# Binding a Flavin Reductase-Like Domain: Nonpolar Strands Beside Charged Loops

The target is a flavin reductase-like domain-containing protein from Rathayibacter. Its binding site poses a mixed problem: a greasy patch on the strands lies close to polar loops and a cluster of arginines, so a binder must bury nonpolar side chains while also satisfying charge and exposed backbone. The binder is a small helical protein.

Structures and outcomes alike are computed: a model judged every interface, and nothing was measured.

Target sequence: MATLALTRIEDALAHVPSAVAAVAALVDGVPEGLVATSLSVGASFDPPLVMFAVREASTTWPLLRTSPRIGVSMLAAEQAAATHRLASRTRHSRFEGLAREEREGGAVLLGGSSLRFECSVHAETPAGDHRVVLLRVHSLEVDTAVEPLVYHRSGFRELRDAS

Starting binder sequence: SDSYIVRLLRAAIRVIKEDPDPEKIYATIQETLRVLFRYLVEQGGFSPEEAEAFSEFMREADAFYAKYLGIVDDDDDDDDN

Predicted complex (target, then binder):
């Protein structure tokens, strides 16, 4: 894997306003994951960082943070059902039926997603009942043929109307 | 009180709570997060006042996303059962 250049990250993320991502890793051989609706990119390219917020009460984040690598998959418009399963209160069934790649180091990346980051924890900042997580990006895969699952003028309406 | 970050967060909260246009709310959340991302990279943390404002902002942003994505409540998404 090559280190991402600043220009390459900026180019890859120029048209991605998505905040909906799966954050996932293997914990003791078992895939664990949560949905982050607050994912943000683009404020640091050396090192390349992404940011999300998670509730301090989360019982999944303490598990994920033990993995040397953590996968971040920005969900595609076609993955609305995956979003609901990953946000499910039934944690052990979240990954049923989801195509995924499990990487050395523990990162779990969802197949069919628009952007896939392999990351490690860079920093964590408590902020009341939330915690801000900065992840360092080690690799980025982009599928430009896949539309992200985002709130947009027509995107959310089309997804809601189709369901 | 006079922190730029606190003022930004409180203005964003007002938009989320009061603006009738969900596209404007979404854009405001995204821009606010991008500004905060840069701030955290540069400063390494929040003051207590900034942390409190951020927490309130995130509660409002989470509620917005839950409503428009059909995700009712994610505070139990970490159930260990």
């Amino acid at each position: 894997m090559a280190t991402l250049a600043l220009t390459r990250i900026e180019d890859a993320l120029a048209h991605v306003p998505s905040a909906v991502a799966a954050v996932a890793a293997l914990v003791d051989g078992v895939p664990e994951g949560l949905v982050a609706t607050s994912l943000s990119v683009g404020a640091s390219f050396d090192p390349p960082l992404v940011m999300f917020a998670v509730r301090e009460a989360s019982t999944t984040w303490p598990l994920l943070r033990t993995s040397p690598r953590i996968g971040v998959s920005m969900l595609a418009a076609e993955q609305a059902a995956a979003t609901h399963r990953l946000a499910s209160r039934t944690r052990h069934s979240r990954f049923e039926g989801l195509a995924r790649e499990e990487r050395e180091g523990g990162a779990v990346l969802l197949g069919g997603s628009s952007l896939r980051f392999e990351c490690s924890v860079h920093a964590e900042t408590p902020a009341g009942d939330h915690r801000v997580v900065l992840l360092r990006v080690h690799s980025l895969e982009v599928d430009t043929a896949v539309e992200p699952l985002v709130y947009h003028r027509s995107g959310f309406r089309e997804l809601r109307d189709a369901s | 009180s006079d922190s730029y970050i606190v003022r930004l967060l409180r203005a964003a909260i007002r938009v989320i709570k009061e603006d009738p246009d969900p596209e404007k709310i979404y854009a405001t959340i995204q821009e606010t997060l991008r500004v905060l991302f840069r701030y955290l990279v540069e400063q390494g943390g929040f003051s207590p006042e900034e942390a409190e404002a951020f927490s309130e902002f995130m509660r409002e942003a989470d509620a917005f996303y839950a409503k428009y994505l059909g995700i009712v409540d994610d505070d139990d998404d970490d159930d260990d059962n």

On the target, L49, M51 and L134 belong to the nonpolar patch, S38 to G42 form a polar loop, and R55, R89, R91 and R94 supply positive charge. On the binder, helix 2 and helix 3 cover the patch, and a run of aspartates, D73 to D80, forms the tail. Each question changes the parent sequence, meaning the best design so far.

## Helix 2 over the strand patch

What happens with F37K in helix 2, Y65T in helix 3, and D74E and D80S in the tail?

Result: The design comes out far behind in the prediction, so the parent sequence stands. The parent's F37 packs across S40, V41, A43, L49, V50, M51 and L134 of the target, and Y65 packs on T37. The new version has no placement the model trusts. Lysine's charge probably suits that nonpolar patch poorly, though the four mutations are not separated.

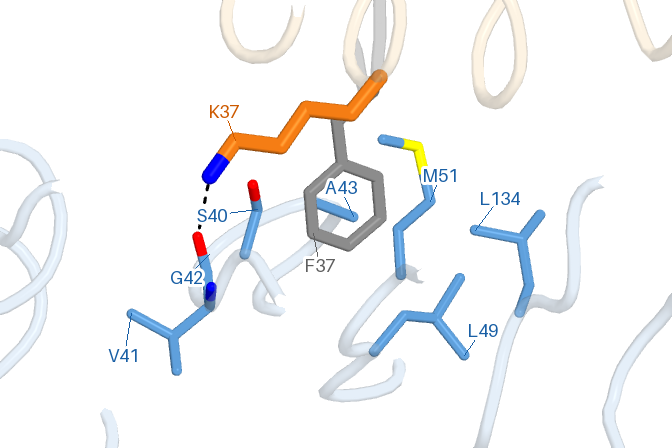
F37K, with the old side chain gray, the new one orange, and target residues S40, V41, G42, A43, L49, M51 and L134 blue. These views use one predicted model apiece and draw its polar contacts as dashes; some don't hold up in repeat predictions, and the text doesn't count them.

How does the design respond to F37N in helix 2, F54L in helix 3, and D75Y and D78Y in the tail?

Result: Far behind again in the prediction, and the parent sequence is kept. N37's side chain hydrogen-bonds to the backbone of S40 but packs only on A43 and M51. L54 keeps A127 and loses A53 and V132, while Y75 leaves R55 for A87. The whole binder shifts. Small, polar asparagine likely gives up too much nonpolar contact, but the other mutations may share the blame.

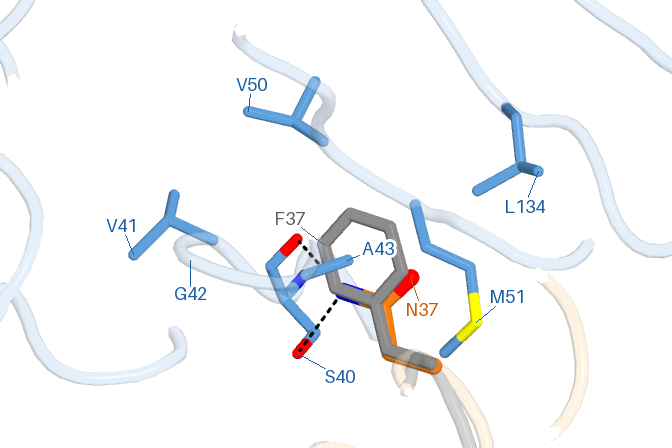
F37N beside target residues S40, V41, G42, A43, V50, M51 and L134.

What do R34Y in helix 2 and K67H in helix 3 do?

Result: This pair comes out behind in the prediction and is not carried forward. R34 sits loosely near S40; Y34 comes near S40, V41, G42 and A43 without settling firmly on any of them. Position 67 has no steady target contact before or after. The contacts do not explain the loss.

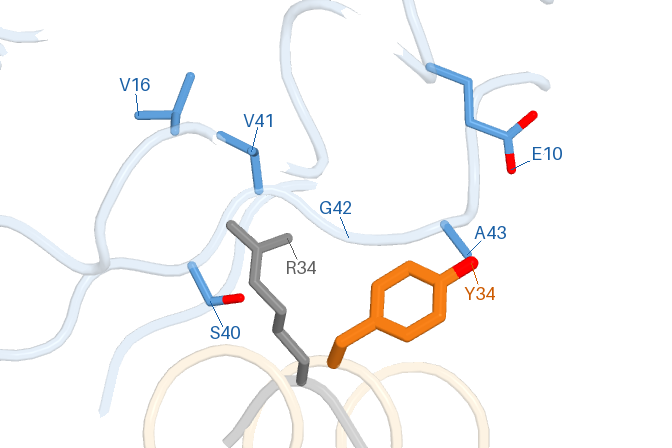
R34Y beside target residues E10, V16, S40, V41, G42 and A43.

And E23W and L40Q in helix 2, A51D in helix 3, and D78W in the tail?

Result: The prediction puts this design far behind, leaving the parent sequence unchanged. The parent's E23 forms a salt bridge with R153, L40 packs on V132, and A51 packs on A127. With the mutations, no reliable pose emerges. Glutamine and aspartate probably place polar groups where nonpolar contact is needed, although E23W and D78W could also contribute.

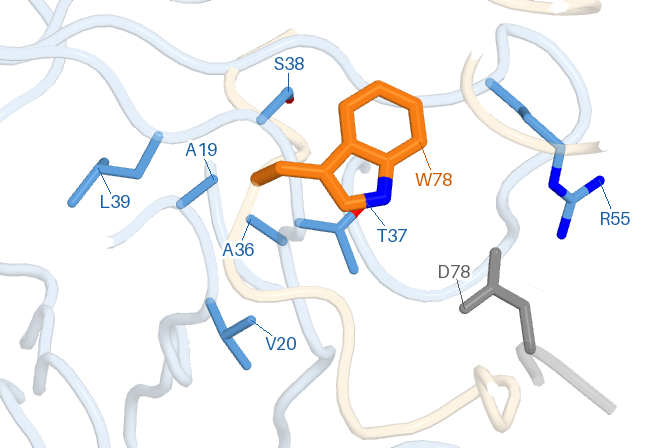
D78W laid onto the earlier design's pose, near target residues A19, V20, A36, T37, S38, L39 and R55.

Now take F37Y and V41L in helix 2, M58L in helix 3, and V72P in the loop after it. Where does the design land?

Result: It comes out ahead in the prediction, and all four mutations join the parent sequence. Y37's side chain hydrogen-bonds to the backbone of S38 and A53 while packing on S40, M51, F52 and V132. L41 moves from S44 to A43, L49 and M51; L58 keeps A53 and H130; P72 gains A87. The pose shifts, and S55 loses its hydrogen bonds to D129. Tyrosine plausibly helps by combining aromatic bulk with a polar group, but the gain belongs to the set.

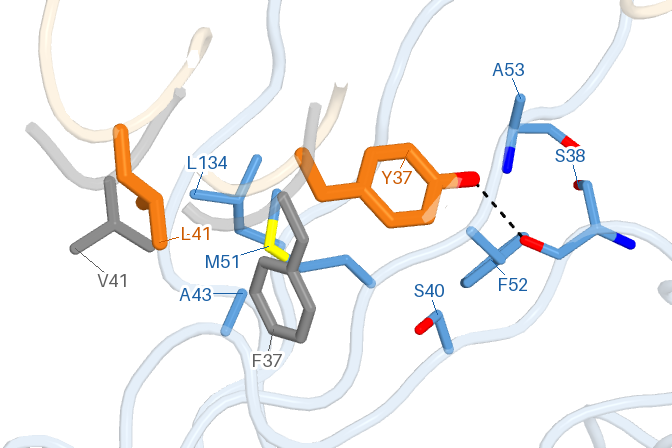
F37Y and V41L beside target residues S38, S40, A43, M51, F52, A53 and L134.

What follows from L41M in helix 2, D62T and Y68L in helix 3, and D75W in the tail?

Result: Far behind in the prediction, so none is kept. The parent's L41 packs on A43, L49 and M51, and D62 has a hydrogen bond to T37 and a salt bridge with R55. The model cannot place the new version with confidence. Threonine has no charge to offer R55, a likely cost among several possible ones.

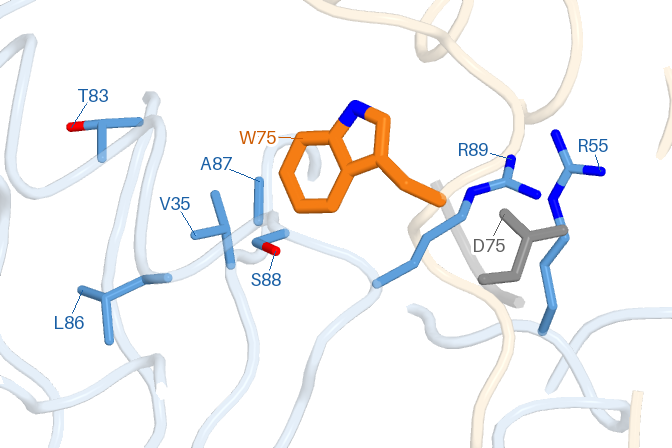
D75W laid onto the earlier design's pose, near target residues V35, R55, T83, L86, A87, S88 and R89.

## Helix 2 and the turn after helix 3

Can the interface take R38T in helix 2 and I71T in the loop after helix 3?

Result: The pair falls far behind in the prediction, and the parent sequence stays. T38 only comes near A43, where R38 packs, and T71 loses I71's contacts with T83, H84 and A87. The tail also loosens: D77 loses its salt bridge with R91, and D78 its contacts with R89. Both replacements are smaller, which probably leaves contact unfilled.

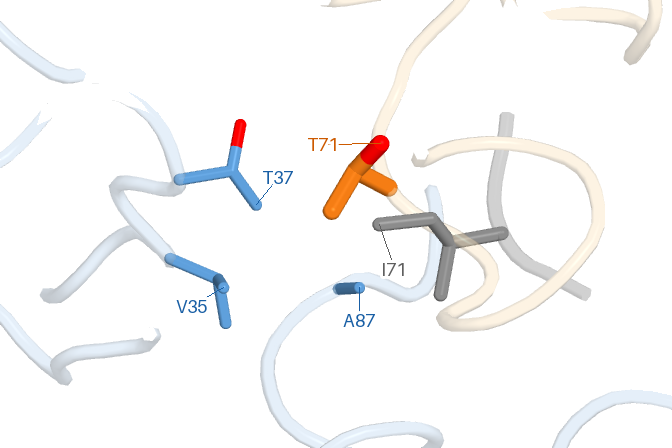
I71T, with the old binder laid onto the new pose, near target residues V35, T37 and A87.

What about R34L in helix 2, L69F at the end of helix 3, and D76Y in the tail?

Result: In the prediction this design comes out ahead, and its three mutations are carried forward. L34 packs on A43, whereas R34 only hovered near S40. F69 leaves V20 for a loose approach to L159, and Y76 stays loosely near R89. D77's salt bridge with R91 disappears. Nonpolar leucine probably suits A43 better than charged arginine, but the three are not tested apart.

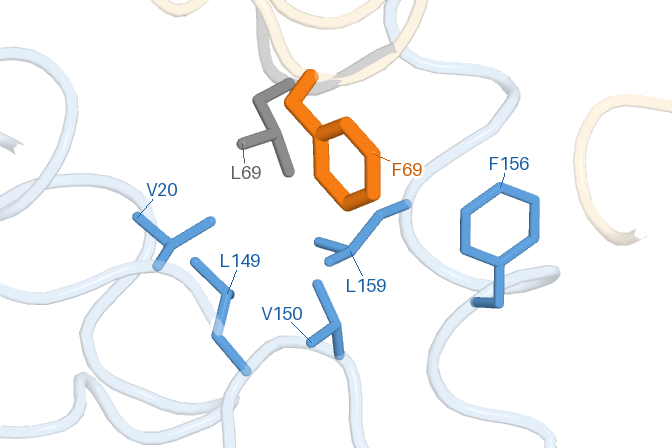
L69F beside target residues V20, L149, V150, F156 and L159.

## The T37 edge and the acidic tail

How do Y26L in helix 2 and A61K in helix 3 change the design?

Result: Both enter the parent sequence, because the design comes out ahead in the prediction. L26 gives up Y26's hydrogen bond to the backbone of S18 and its packing on V150 and F156, keeping only loose proximity to L13 and V16. K61 gains a hydrogen bond to T37 and packs on T37 and S38, where A61 had no steady contact. Lysine's longer, polar side chain is the likelier help, though the pair is not split.

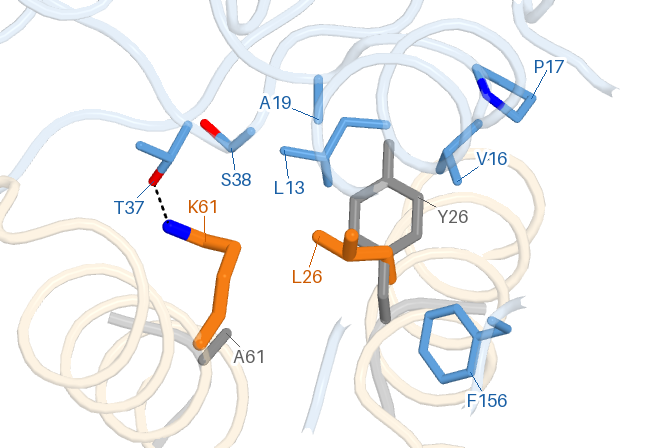
Y26L and A61K beside target residues L13, V16, P17, A19, T37, S38 and F156.

What do E23D in helix 2 and D77S in the tail cost or gain?

Result: The design comes out level in the prediction, and the parent sequence is retained. D23 loses E23's loose proximity to A12, V16 and F156. S77 loses D77's salt bridge with R91 and its hydrogen bonds to T59 and to the backbone of R91. Nearby aspartates may make up for the missing charge.

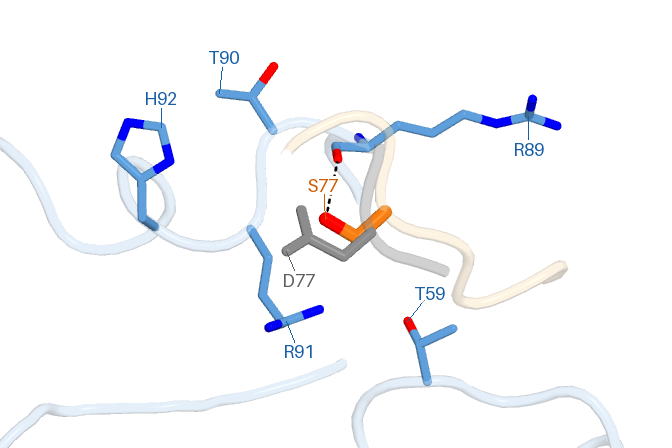
D77S beside target residues T59, R89, T90, R91 and H92.

Consider G45I in the loop between the helices, with D73T and D78F in the tail. What is the outcome?

Result: Far behind in the prediction; nothing is carried forward. In the parent, G45 lies near T125, the backbone of D73 hydrogen-bonds to R55, and D78 pairs backbone to backbone with R89. The new version yields no dependable placement. The larger side chains at 45 and 78 may crowd these loops, but D73T is not ruled out.

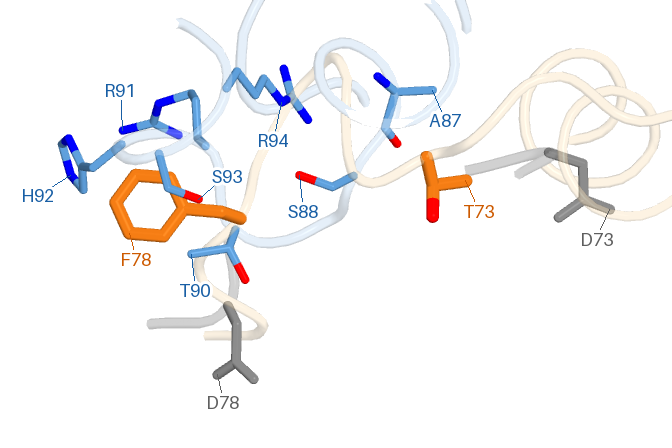
D78F and D73T laid onto the earlier design's pose, near target residues A87, S88, T90, R91, H92, S93 and R94.

## Both helices and the tail

What do L34F and L40M in helix 2 and D62P in helix 3 do together?

Result: They leave the design far behind in the prediction, and the parent sequence holds. F34 still packs on G42 and A43, and M40 keeps T125 and V132 while adding L134. P62, however, loses D62's hydrogen bond to T37 and salt bridge with R55. The pose shifts, and R38 and Q30 lose hydrogen bonds to the target backbone. Proline's lack of charge is a likely part of the loss.

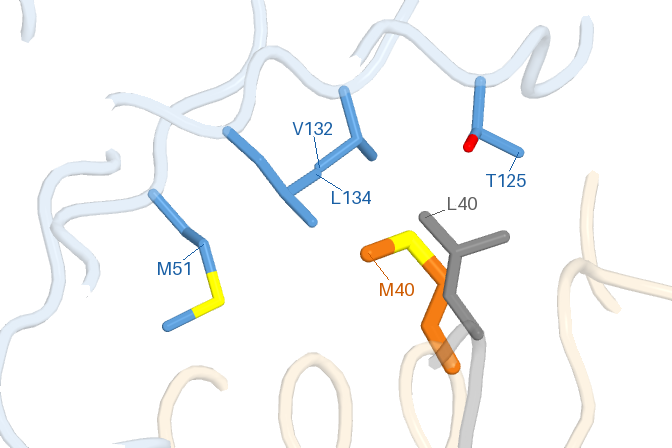
L40M beside target residues M51, T125, V132 and L134.

How does the design take A51G in helix 3, with D75G and D77V in the tail?

Result: It comes out level in the prediction, so the parent sequence is unchanged. G51 only approaches A127. G75 drops D75's salt bridge with R94 and hydrogen bonds to S58 and T60, and V77 drops the salt bridge with R91. New packing by F54 on V132, S55 on G128 and I71 on V20 may offset some of this.

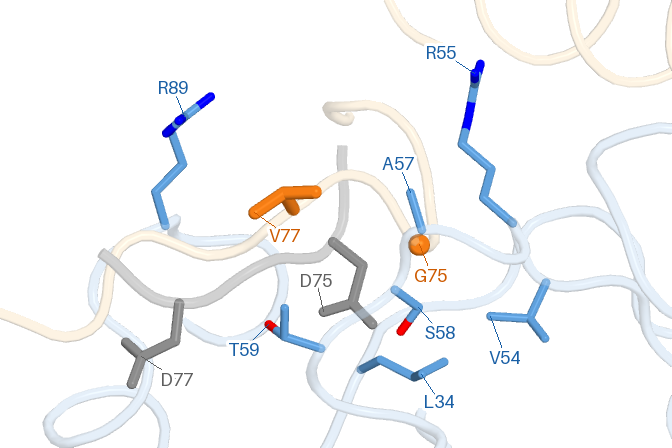
D75G and D77V beside target residues L34, V54, R55, A57, S58, T59 and R89.

What if helix 2 takes Y37F while the tail takes D77A?

Result: The design comes out behind in the prediction, and neither mutation is kept. F37 packs broadly on the patch, including L49, V50 and L134, but loses Y37's hydrogen bonds to the backbone of S38 and A53. A77 loses the salt bridge with R91. Since D77S and D77V each sat in a design that came out level, losing tyrosine's polar group is the likelier cause.

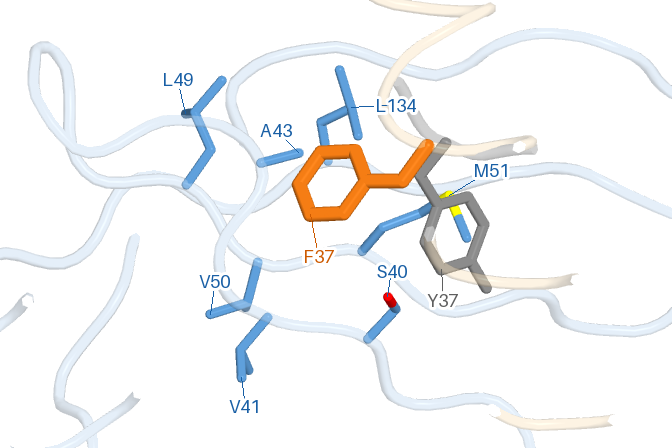
Y37F beside target residues S40, V41, A43, L49, V50, M51 and L134.

## Helix positions facing G42, D129 and H84

What becomes of the design with R38Q in helix 2, and S55W and F69V in helix 3?

Result: Far behind in the prediction, so the parent sequence remains. R38's side chain hydrogen-bonds to the backbone of G42, S55 hydrogen-bonds to D129 and to the backbone of A127, and F69 packs on L13 while its backbone hydrogen-bonds to H84. No convincing pose replaces these. Tryptophan is much larger than serine and may not fit, but the mutations are not separated.

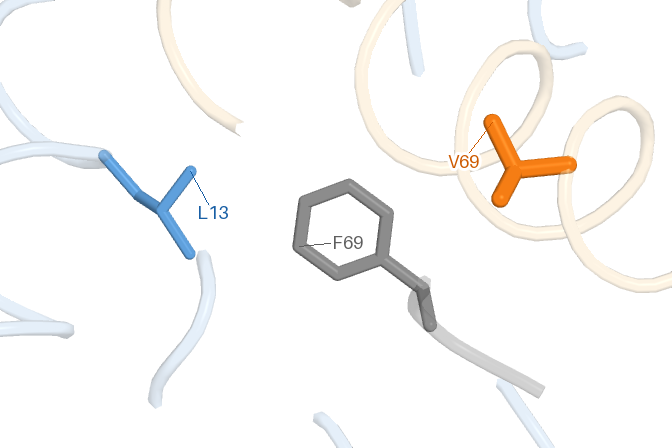
F69V laid onto the earlier design's pose, near target residue L13.

And D21I before helix 2, E23I and R38Y within it, and G45L in the loop after it?

Result: This design, too, comes out far behind in the prediction and is set aside. D21 has no steady target contact, E23 lies loosely near A12, V16 and F156, and R38 holds G42 and A43. The model finds no credible arrangement for the new version. Three charged residues become uncharged, which may contribute, as may the larger residue at 45.

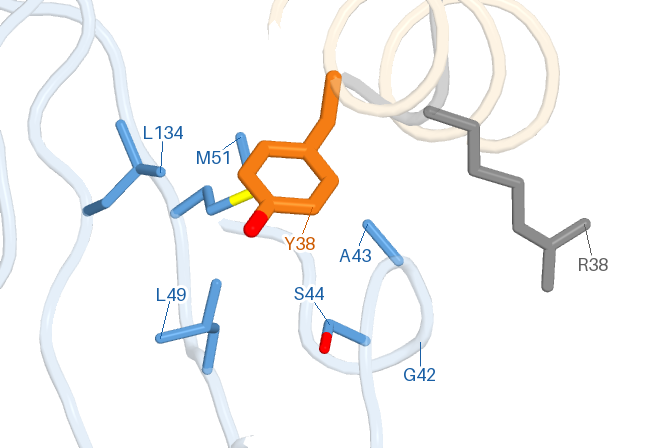
R38Y laid onto the earlier design's pose, near target residues G42, A43, S44, L49, M51 and L134.

## The complete interface

The overall best is the parent sequence completed by Y26L and A61K. It also carries F37Y, V41L, M58L, V72P, R34L, L69F and D76Y, and it comes out far ahead of the starting design in the prediction.

Final binder sequence: SDSYIVRLLRAAIRVIKEDPDPEKILATIQETLLVLYRYLLEQGGFSPEEAEAFSEFLREKDAFYAKYFGIPDDDYDDDDN

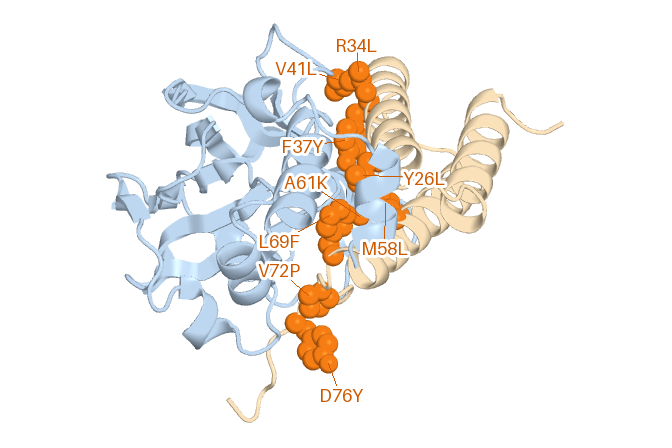
The whole final complex, with the target pale blue, the binder pale orange, and side chains that differ from the start as orange spheres.

## What this target wants from a binder

The predictions favor a nonpolar helix 2 face with polar groups at its edges. Position 37 does best with tyrosine, which covers the strand patch and hydrogen-bonds to the backbone of S38 and A53; lysine and asparagine there appear only in designs that fall far behind. Leucines at 34, 40 and 41 fill the surroundings, and the alternatives tried after each was in place all sit in losing sets. Arginine at 38 is worth keeping beside G42, since threonine, glutamine and tyrosine all accompany large losses.

On helix 3, the favored pattern is serine at 55 and arginine at 59 for D129, lysine at 61 for T37, and aspartate at 62 for T37 and R55. Past the helix, isoleucine at 71 gives nonpolar contact near T83.

The acidic tail suits the arginines, yet it is forgiving in places: changes at 75 and 77 can leave the prediction level, and tyrosine at 76 belongs to a winning set. What to avoid, with the doubt that grouped mutations impose, is charge or small polar residues at 37, bulk at glycine 45, and aromatic residues at 75 and 78.